# Design review: an antibody Fv against Paenibacillus Mini-ribonuclease 3

The starting design is an antibody Fv that sits across a largely helical face of Paenibacillus Mini-ribonuclease 3. All structures and binding changes here are computed, not measured.

Target: MQGQDGWFPYPSSRPLRLIPPIVLAYIGDAIYEMAVRQYLISKPGLRPNHLHRAATSLVSARAQSAILSFLESRLTEEERDVVRQGRNAKSGSVPKNADVLEYRHATAFECLVGYLYYANQHDRLRELIGQGIEYKENHVES

Starting design: VH: EVQLVESGGGLVQPGGSLRLSCAASGYIFIFSYIHWVRQAPGKGLEWVARVLLFNGETSYNQKFKGRFTLSVDNSKNTAYLQMNSLRAEDTAVYYCARFIMLWWGQGTLVTVSS VL: DIQMTQSPSSLSASVGDRVTITCRSSQSLTMEYMKASLHWYQQKPGKAPKLLIYTFDKLQSGVPSRFSGSGSGTDFTLTISSLQPEDFATYFCSQENRDSDTFGQGTKVEIK

Folding the sequences together gives this model.
Amino acid sequence: MQGQDGWFPYPSSRPLRLIPPIVLAYIGDAIYEMAVRQYLISKPGLRPNHLHRAATSLVSARAQSAILSFLESRLTEEERDVVRQGRNAKSGSVPKNADVLEYRHATAFECLVGYLYYANQHDRLRELIGQGIEYKENHVES
Amino acid sequence: EVQLVESGGGLVQPGGSLRLSCAASGYIFIFSYIHWVRQAPGKGLEWVARVLLFNGETSYNQKFKGRFTLSVDNSKNTAYLQMNSLRAEDTAVYYCARFIMLWWGQGTLVTVSS
Amino acid sequence: DIQMTQSPSSLSASVGDRVTITCRSSQSLTMEYMKASLHWYQQKPGKAPKLLIYTFDKLQSGVPSRFSGSGSGTDFTLTISSLQPEDFATYFCSQENRDSDTFGQGTKVEIK
Repeated sequence: MQGQDGWFPYPSSRPLRLIPPIVLAYIGDAIYEMAVRQYLISKPGLRPNHLHRAATSLVSARAQSAILSFLESRLTEEERDVVRQGRNAKSGSVPKNADVLEYRHATAFECLVGYLYYANQHDRLRELIGQGIEYKENHVES
Repeated sequence: EVQLVESGGGLVQPGGSLRLSCAASGYIFIFSYIHWVRQAPGKGLEWVARVLLFNGETSYNQKFKGRFTLSVDNSKNTAYLQMNSLRAEDTAVYYCARFIMLWWGQGTLVTVSS
Repeated sequence: DIQMTQSPSSLSASVGDRVTITCRSSQSLTMEYMKASLHWYQQKPGKAPKLLIYTFDKLQSGVPSRFSGSGSGTDFTLTISSLQPEDFATYFCSQENRDSDTFGQGTKVEIK
């Protein structure tokens, strides 16, 4: 009867502890993007022709790196371990012109998102994503 | 724009109780904390507690745990600080603040004296 | 809980001076790979505090560029590169983590 906690009936083929960090980041990327898009659609004064740029500014590696840096002090030890694993995970080539450290931090953030999703920690997932989005929307980098 | 209005301050005898309110208006950020911060006359800032509107999750300065209780009413976008067993040293201006304390109310004075 | 200690408790300075204020935490605030969650506030008499610096070195919107933050580990610094008349105030650092927030005791900056 378990396996109905996700949005769709496709449970992981591996127990959570055996899902590679890069695979957690893979799904975490999609989850965070979905959350950002829902946030943008929820705002008053919806401007469809501006959605792509707005989403890009929130989902970029730079934005995700800044969000993770903001959230780090609020993480549990379990969550910090997940972040560390995601940061140390080997991926393919870093995108051209990307800051390597920002890219690794973004991967770590996505790994955390994917982890909380598969751990069925839905309220914690919503809390951390929401705090990250609100942080970026209310603090302009100088 | 976010506005914060504290209310409920006043004069109370030692051992008494008081409930402060922090009403938020404007755009509502349910994933950010509402903080209570106090400042005794001539003293610095002292963090009291915070509550997350999303789920009511609270964190307290251990100095006040057991005497002060936070709660939220999301239908009114309001956080409450229930203060019990008040002492003279609890005399202060109590501010509410939101997010990385970016928005602050003007404060409400609590005076605890005989 | 993490304790925050500011130094000095007060200082006197002239307009145009470079002013530095330090904040020391009882535990490291800098993670191996991440930035510190340490913030700086300005408070003028009779007013609520105002955020100056967030995440140890980031300037809040609308704050003059003469303010800067730096530091790592347990030691953090707020710098005013050229003190202006409107900068006479009390300055507080704070930290946040999963369990709590903590303020430093404050540093009063007075005109000489």

Numbering is sequential along each chain. Binder residues carry VH or VL, and all others are the target's.

VH Phe29, VH Phe31, VH Phe54 and VH Phe99 line the helix running from Asp123 to Asn138. CDR-L1 covers Ser69, Glu72 and Arg87, while VL Glu96 forms a salt bridge with Arg74.

## 1. VL S37A and VL L59F

If you make these mutations, predicted binding goes up, and the variant becomes the baseline. VL Ala37 gives up a hydrogen bond to Ser73, but the CDR-L1 backbone gains bonds to Ser69 and Glu72. VL Phe59 makes no lasting contact. The loop may settle better, though neither mutation is tested alone.

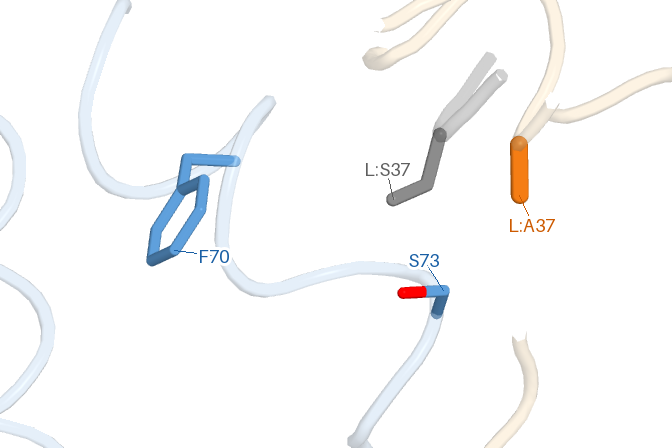
VL S37A near Phe70 and Ser73, with the old side chain gray, the new one orange and target residues blue. Dashes in these pictures mark polar contacts in a single prediction; the text goes by what most predictions agree on, which may be fewer bonds.

## 2. VH F29S, VL E32N and VL Y33R

If these three are introduced, the computed verdict is severe impairment. No reliable placement emerges. In the baseline, VH Phe29 meets Glu134, VL Glu32 pairs with Arg87, and VL Tyr33 nestles among Leu68, Val83, Arg87 and His105. Removing an acid and adding a cation beside Arg87 plausibly causes repulsion.

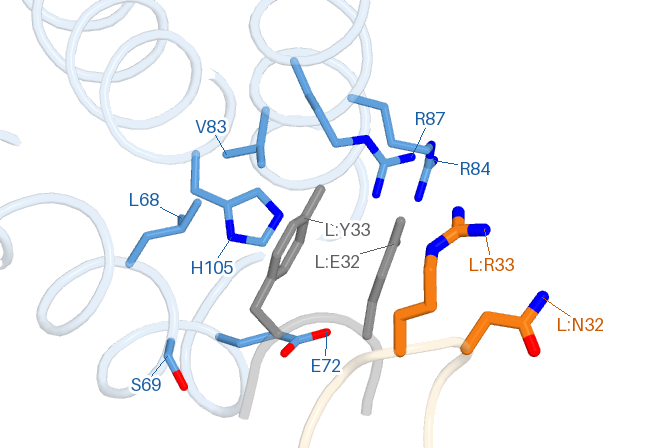
VL Y33R and VL E32N laid onto the earlier pose, near Leu68, Arg84 and Arg87.

## 3. VL K35R and VL A36S

This variant should bind about as well as the baseline, which stays. Both new side chains graze Ser73, where the old ones had no stable partner, while VL Met31 and VL Glu32 lose contacts with Glu72.

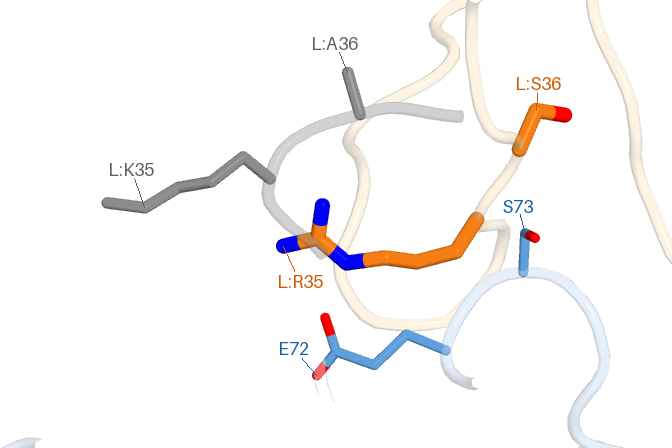
VL K35R and VL A36S near Glu72 and Ser73, with the old binder laid onto the new pose.

## 4. VH Y27R, VH F31S and VL R98E

With these mutations, the modelled binder holds the target about as firmly, and none is kept. VH Arg27 remains peripheral. VH Ser31 loses the ring's contacts with Arg126 and Glu127 but keeps the backbone bond to Gln131. VL Glu98 removes a like-charge pairing with Arg124, which may compensate.

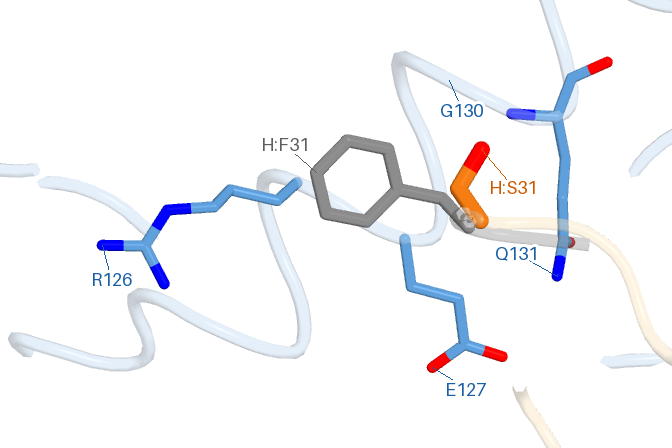
VH F31S near Arg126, Glu127, Gly130 and Gln131.

## 5. VH F31L and VH N55D

Calculations indicate that this pair disfavors complex formation, so the baseline stands. VH Leu31 still meets Arg126 and Gly130 but loses Glu127 and the bond to Gln131. VH Asp55 finds no partner, and its charge may be unwelcome near Asp123 and Glu127.

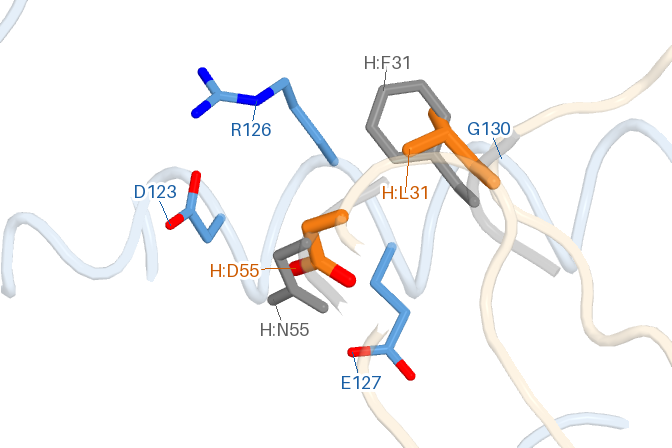
VH F31L and VH N55D near Asp123, Arg126, Glu127 and Gly130.

## 6. VH F54N and VH E57K

With both applied, binding is expected to be maintained, and the baseline is unchanged. VH Lys57 turns repulsion from Glu127 into a salt bridge but approaches the like-charged Arg124. VH Asn54 gives up the ring's contacts with Asp123 and Arg126. Gains and losses appear to cancel.

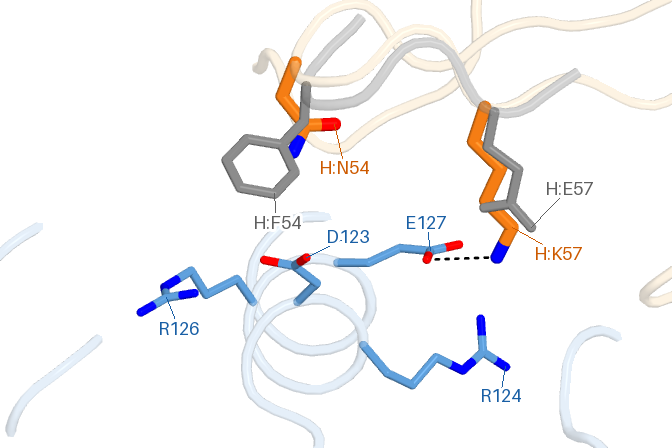
VH E57K and VH F54N near Asp123, Arg124, Arg126 and Glu127.

## 7. VH Y27N, VH F31I and VL Y33R

If you make these three, predicted binding drops sharply, and they are discarded. The complex cannot be modelled with confidence, so new contacts are unknown. VL Y33R is shared with variant 2, which casts suspicion on arginine beside Arg87 without isolating it.

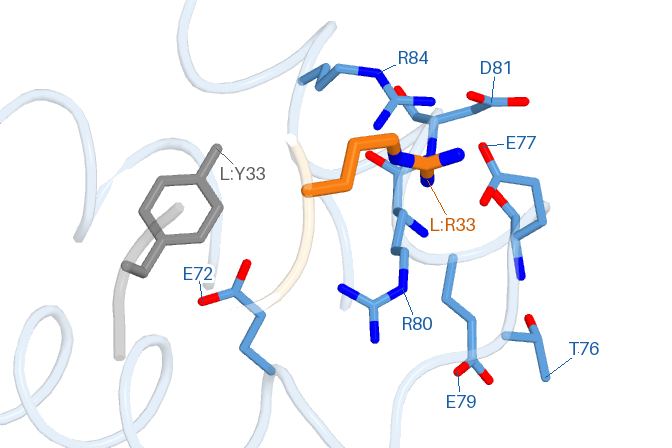
VL Y33R laid onto the earlier pose, with Glu72, Arg80 and Arg84.

## 8. VH F31L and VH L52F

If this pair is introduced, the predicted verdict is improvement, giving a new baseline. VH Leu31 keeps Arg126 and Gly130, and VH Phe52 lies against Glu127 as leucine did. Nearby, VH Phe29 gains Gly130 and VH Tyr33 gains Glu127 and Gln131. Since variant 5 also carries VH F31L, the difference lies in adding VH Phe52, omitting VH Asp55, or both.

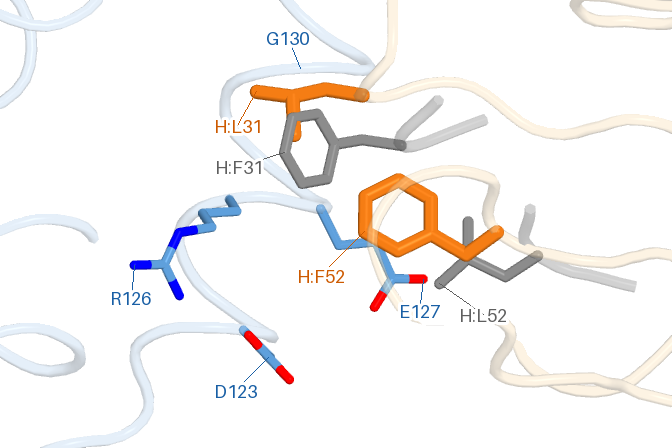
VH F31L and VH L52F near Asp123, Arg126, Glu127 and Gly130.

## 9. VH F54V and VL D57T

This variant is predicted to bind far less tightly than the baseline and is dropped. VH Val54 no longer reaches Arg126, and VH Tyr33 and VL Met31 shed contacts. Neither residue at VL 57 engages the target. Variant 6 tolerates losing the same ring, so the contacts do not fully explain this fall.

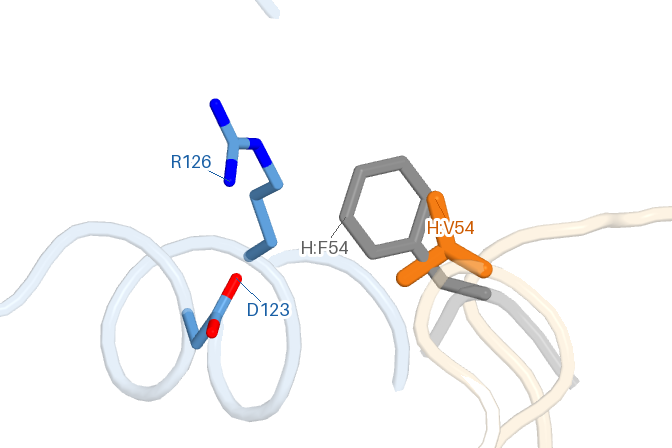
VH F54V near Asp123 and Arg126.

## 10. VH L102F, VL F59R and VL E96Y

With these mutations, the computed grip is about as firm, and the baseline stays. VL Tyr96 trades the Arg74 salt bridge for packing against that residue, suggesting the charge is dispensable. VH Phe102 keeps Asn138, and VL Arg59 loses only glancing contacts with the target's tail.

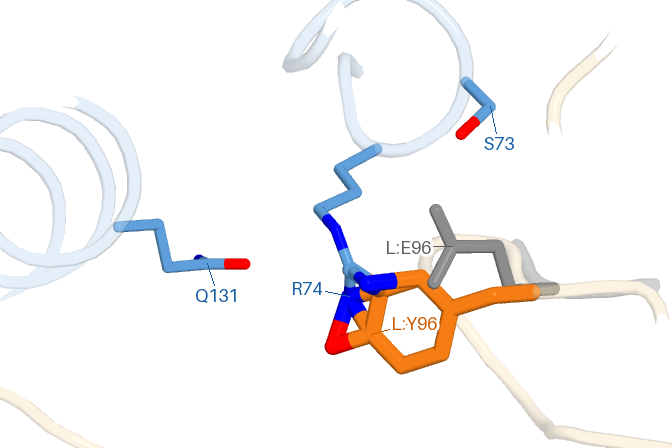
VL E96Y near Ser73, Arg74 and Gln131.

## 11. VH Y27D and VL Y33A

Calculations indicate that these mutations strongly disfavor the complex, and neither is kept. VH Asp27 abandons Tyr39, Lys43, Pro44 and a hydrogen bond to Ser42. VL Ala33 keeps its backbone bonds but otherwise reaches only Leu68. Lost packing at either site could be responsible.

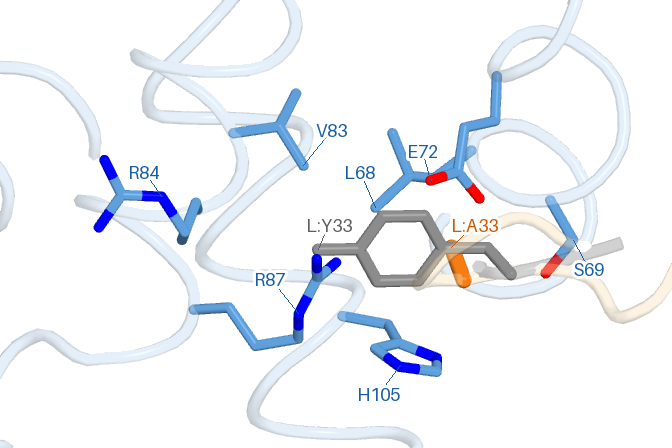
VL Y33A near Leu68, Val83, Arg87 and His105.

## 12. VH F99G and VL M31N

With this pair applied, predicted binding is maintained, so the baseline holds. VH Gly99 surrenders packing with Phe70, Tyr135 and Asn138, and VL Asn31 lets go of Glu72 and Ser73. New hydrogen bonds, from VH Tyr33 to Gln131 and from the VH Ile100 backbone to Glu134, may offset this.

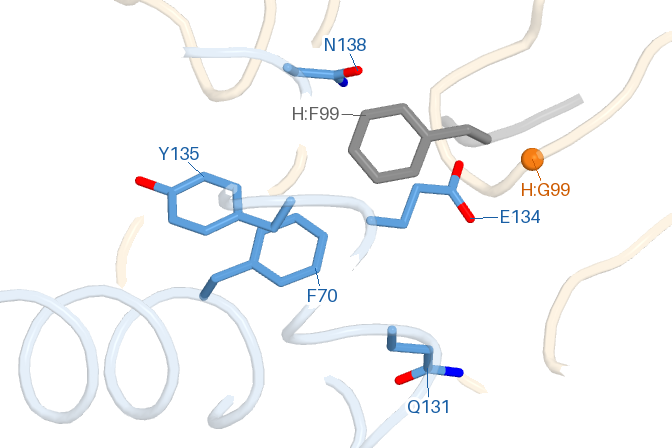
VH F99G near Phe70, Glu134, Tyr135 and Asn138.

## 13. VH L31I and VL R98S

If you make both, predicted binding falls steeply, and the variant is set aside. VH Ile31 loses Arg126, perhaps because it branches closer to the backbone. VL Ser98 loses Thr76, although it escapes Arg124 and gains a backbone bond to Ser73. These modest changes leave the size of the fall unexplained.

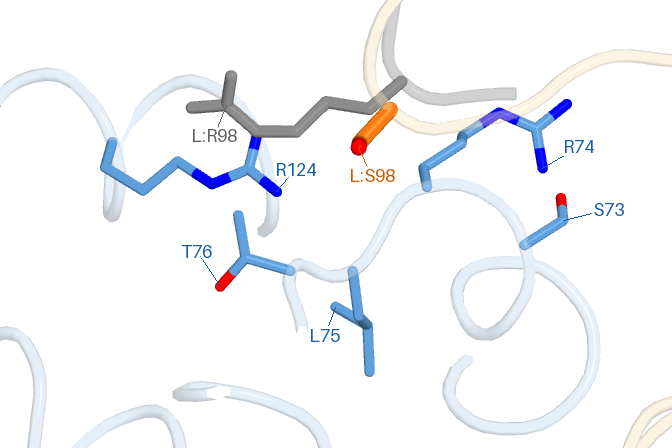
VL R98S near Ser73, Arg74, Thr76 and Arg124.

## 14. VH Y33F, VL Y33I and VL D101N

If these are introduced, the computed verdict is improvement, and all three enter the baseline. VL Ile33 retains Leu68, Ser69, Glu72, Arg87 and His105 with fewer hydrogen bonds, suggesting that hydrophobic bulk suffices. VH Phe33 loses its bond to Glu127 but keeps its packing, and VL Asn101 stays out of contact. VH Phe52 gains Arg126 and VH Phe99 gains His139. No single mutation can take the credit.

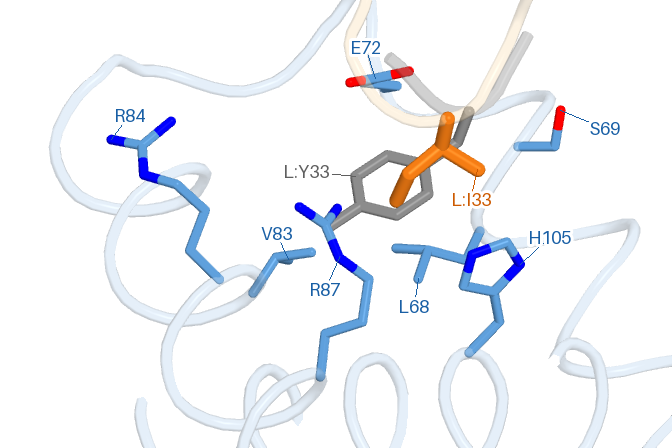
VL Y33I near Leu68, Ser69, Glu72, Arg87 and His105.

## 15. VH L31P and VL M31Y

This variant is expected to bind less tightly than the baseline and is not kept. VL Tyr31 adds Arg80 to the methionine's contacts, whereas VH Pro31 loses Arg126. Proline may also constrain the loop unfavorably.

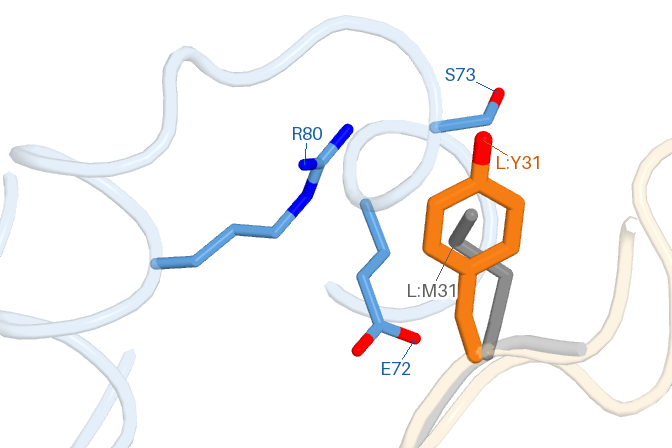
VL M31Y near Glu72, Ser73 and Arg80.

## 16. VH S32R and VH E57N

With these two, the modelled hold is about as firm, leaving the baseline in place. VH Arg32 replaces a hydrogen bond to Glu134 with a salt bridge, and VH Asn57 bonds to Glu127 instead of repelling it. Packing lost by VH Phe29, VH Phe99 and VL Glu32 may absorb the benefit.

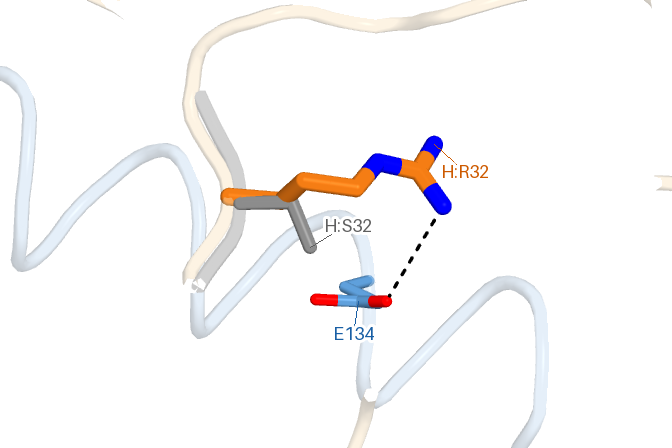
VH S32R beside Glu134.

## The resulting design

Variant 14 is the best overall, with a confidently modelled interface and far better predicted binding than the start. It carries F31L, Y33F and L52F in VH, and Y33I, S37A, L59F and D101N in VL.

Final design: VH: EVQLVESGGGLVQPGGSLRLSCAASGYIFILSFIHWVRQAPGKGLEWVARVFLFNGETSYNQKFKGRFTLSVDNSKNTAYLQMNSLRAEDTAVYYCARFIMLWWGQGTLVTVSS VL: DIQMTQSPSSLSASVGDRVTITCRSSQSLTMEIMKAALHWYQQKPGKAPKLLIYTFDKFQSGVPSRFSGSGSGTDFTLTISSLQPEDFATYFCSQENRDSNTFGQGTKVEIK

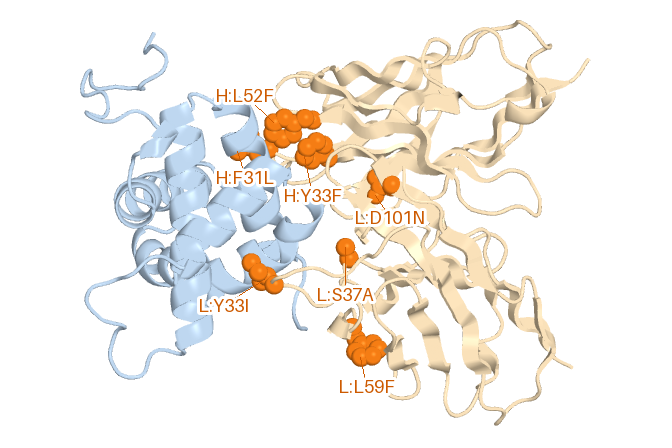
The whole final complex, with the target pale blue, the binder pale orange and side chains changed from the start as orange spheres.

## What this target wants

The predictions favor hydrophobic packing on two patches, though mutations always come in groups, so single-position preferences are inferences.

On the first, VL 33 needs a bulky, uncharged side chain, isoleucine or tyrosine, against Leu68, Arg87 and His105. Beside it, VL Glu32 pairs with Arg84 and Arg87, and the loop backbone bonds to Glu72.

On the second, leucine at VH 31 and phenylalanines at VH 29, 33, 52 and 54 cover the helix from Arg126 to Glu134, while VH Tyr27 extends the interface toward Tyr39. VH Phe99 and VL Glu96 appear replaceable, and variants adding salt bridges to Glu127 or Glu134 bring no net gain.

The predictions argue most consistently against arginine or alanine at VL 33. More tentatively, they disfavor isoleucine or proline at VH 31, aspartate at VH 27 or VH 55, valine at VH 54 and serine at VL 98.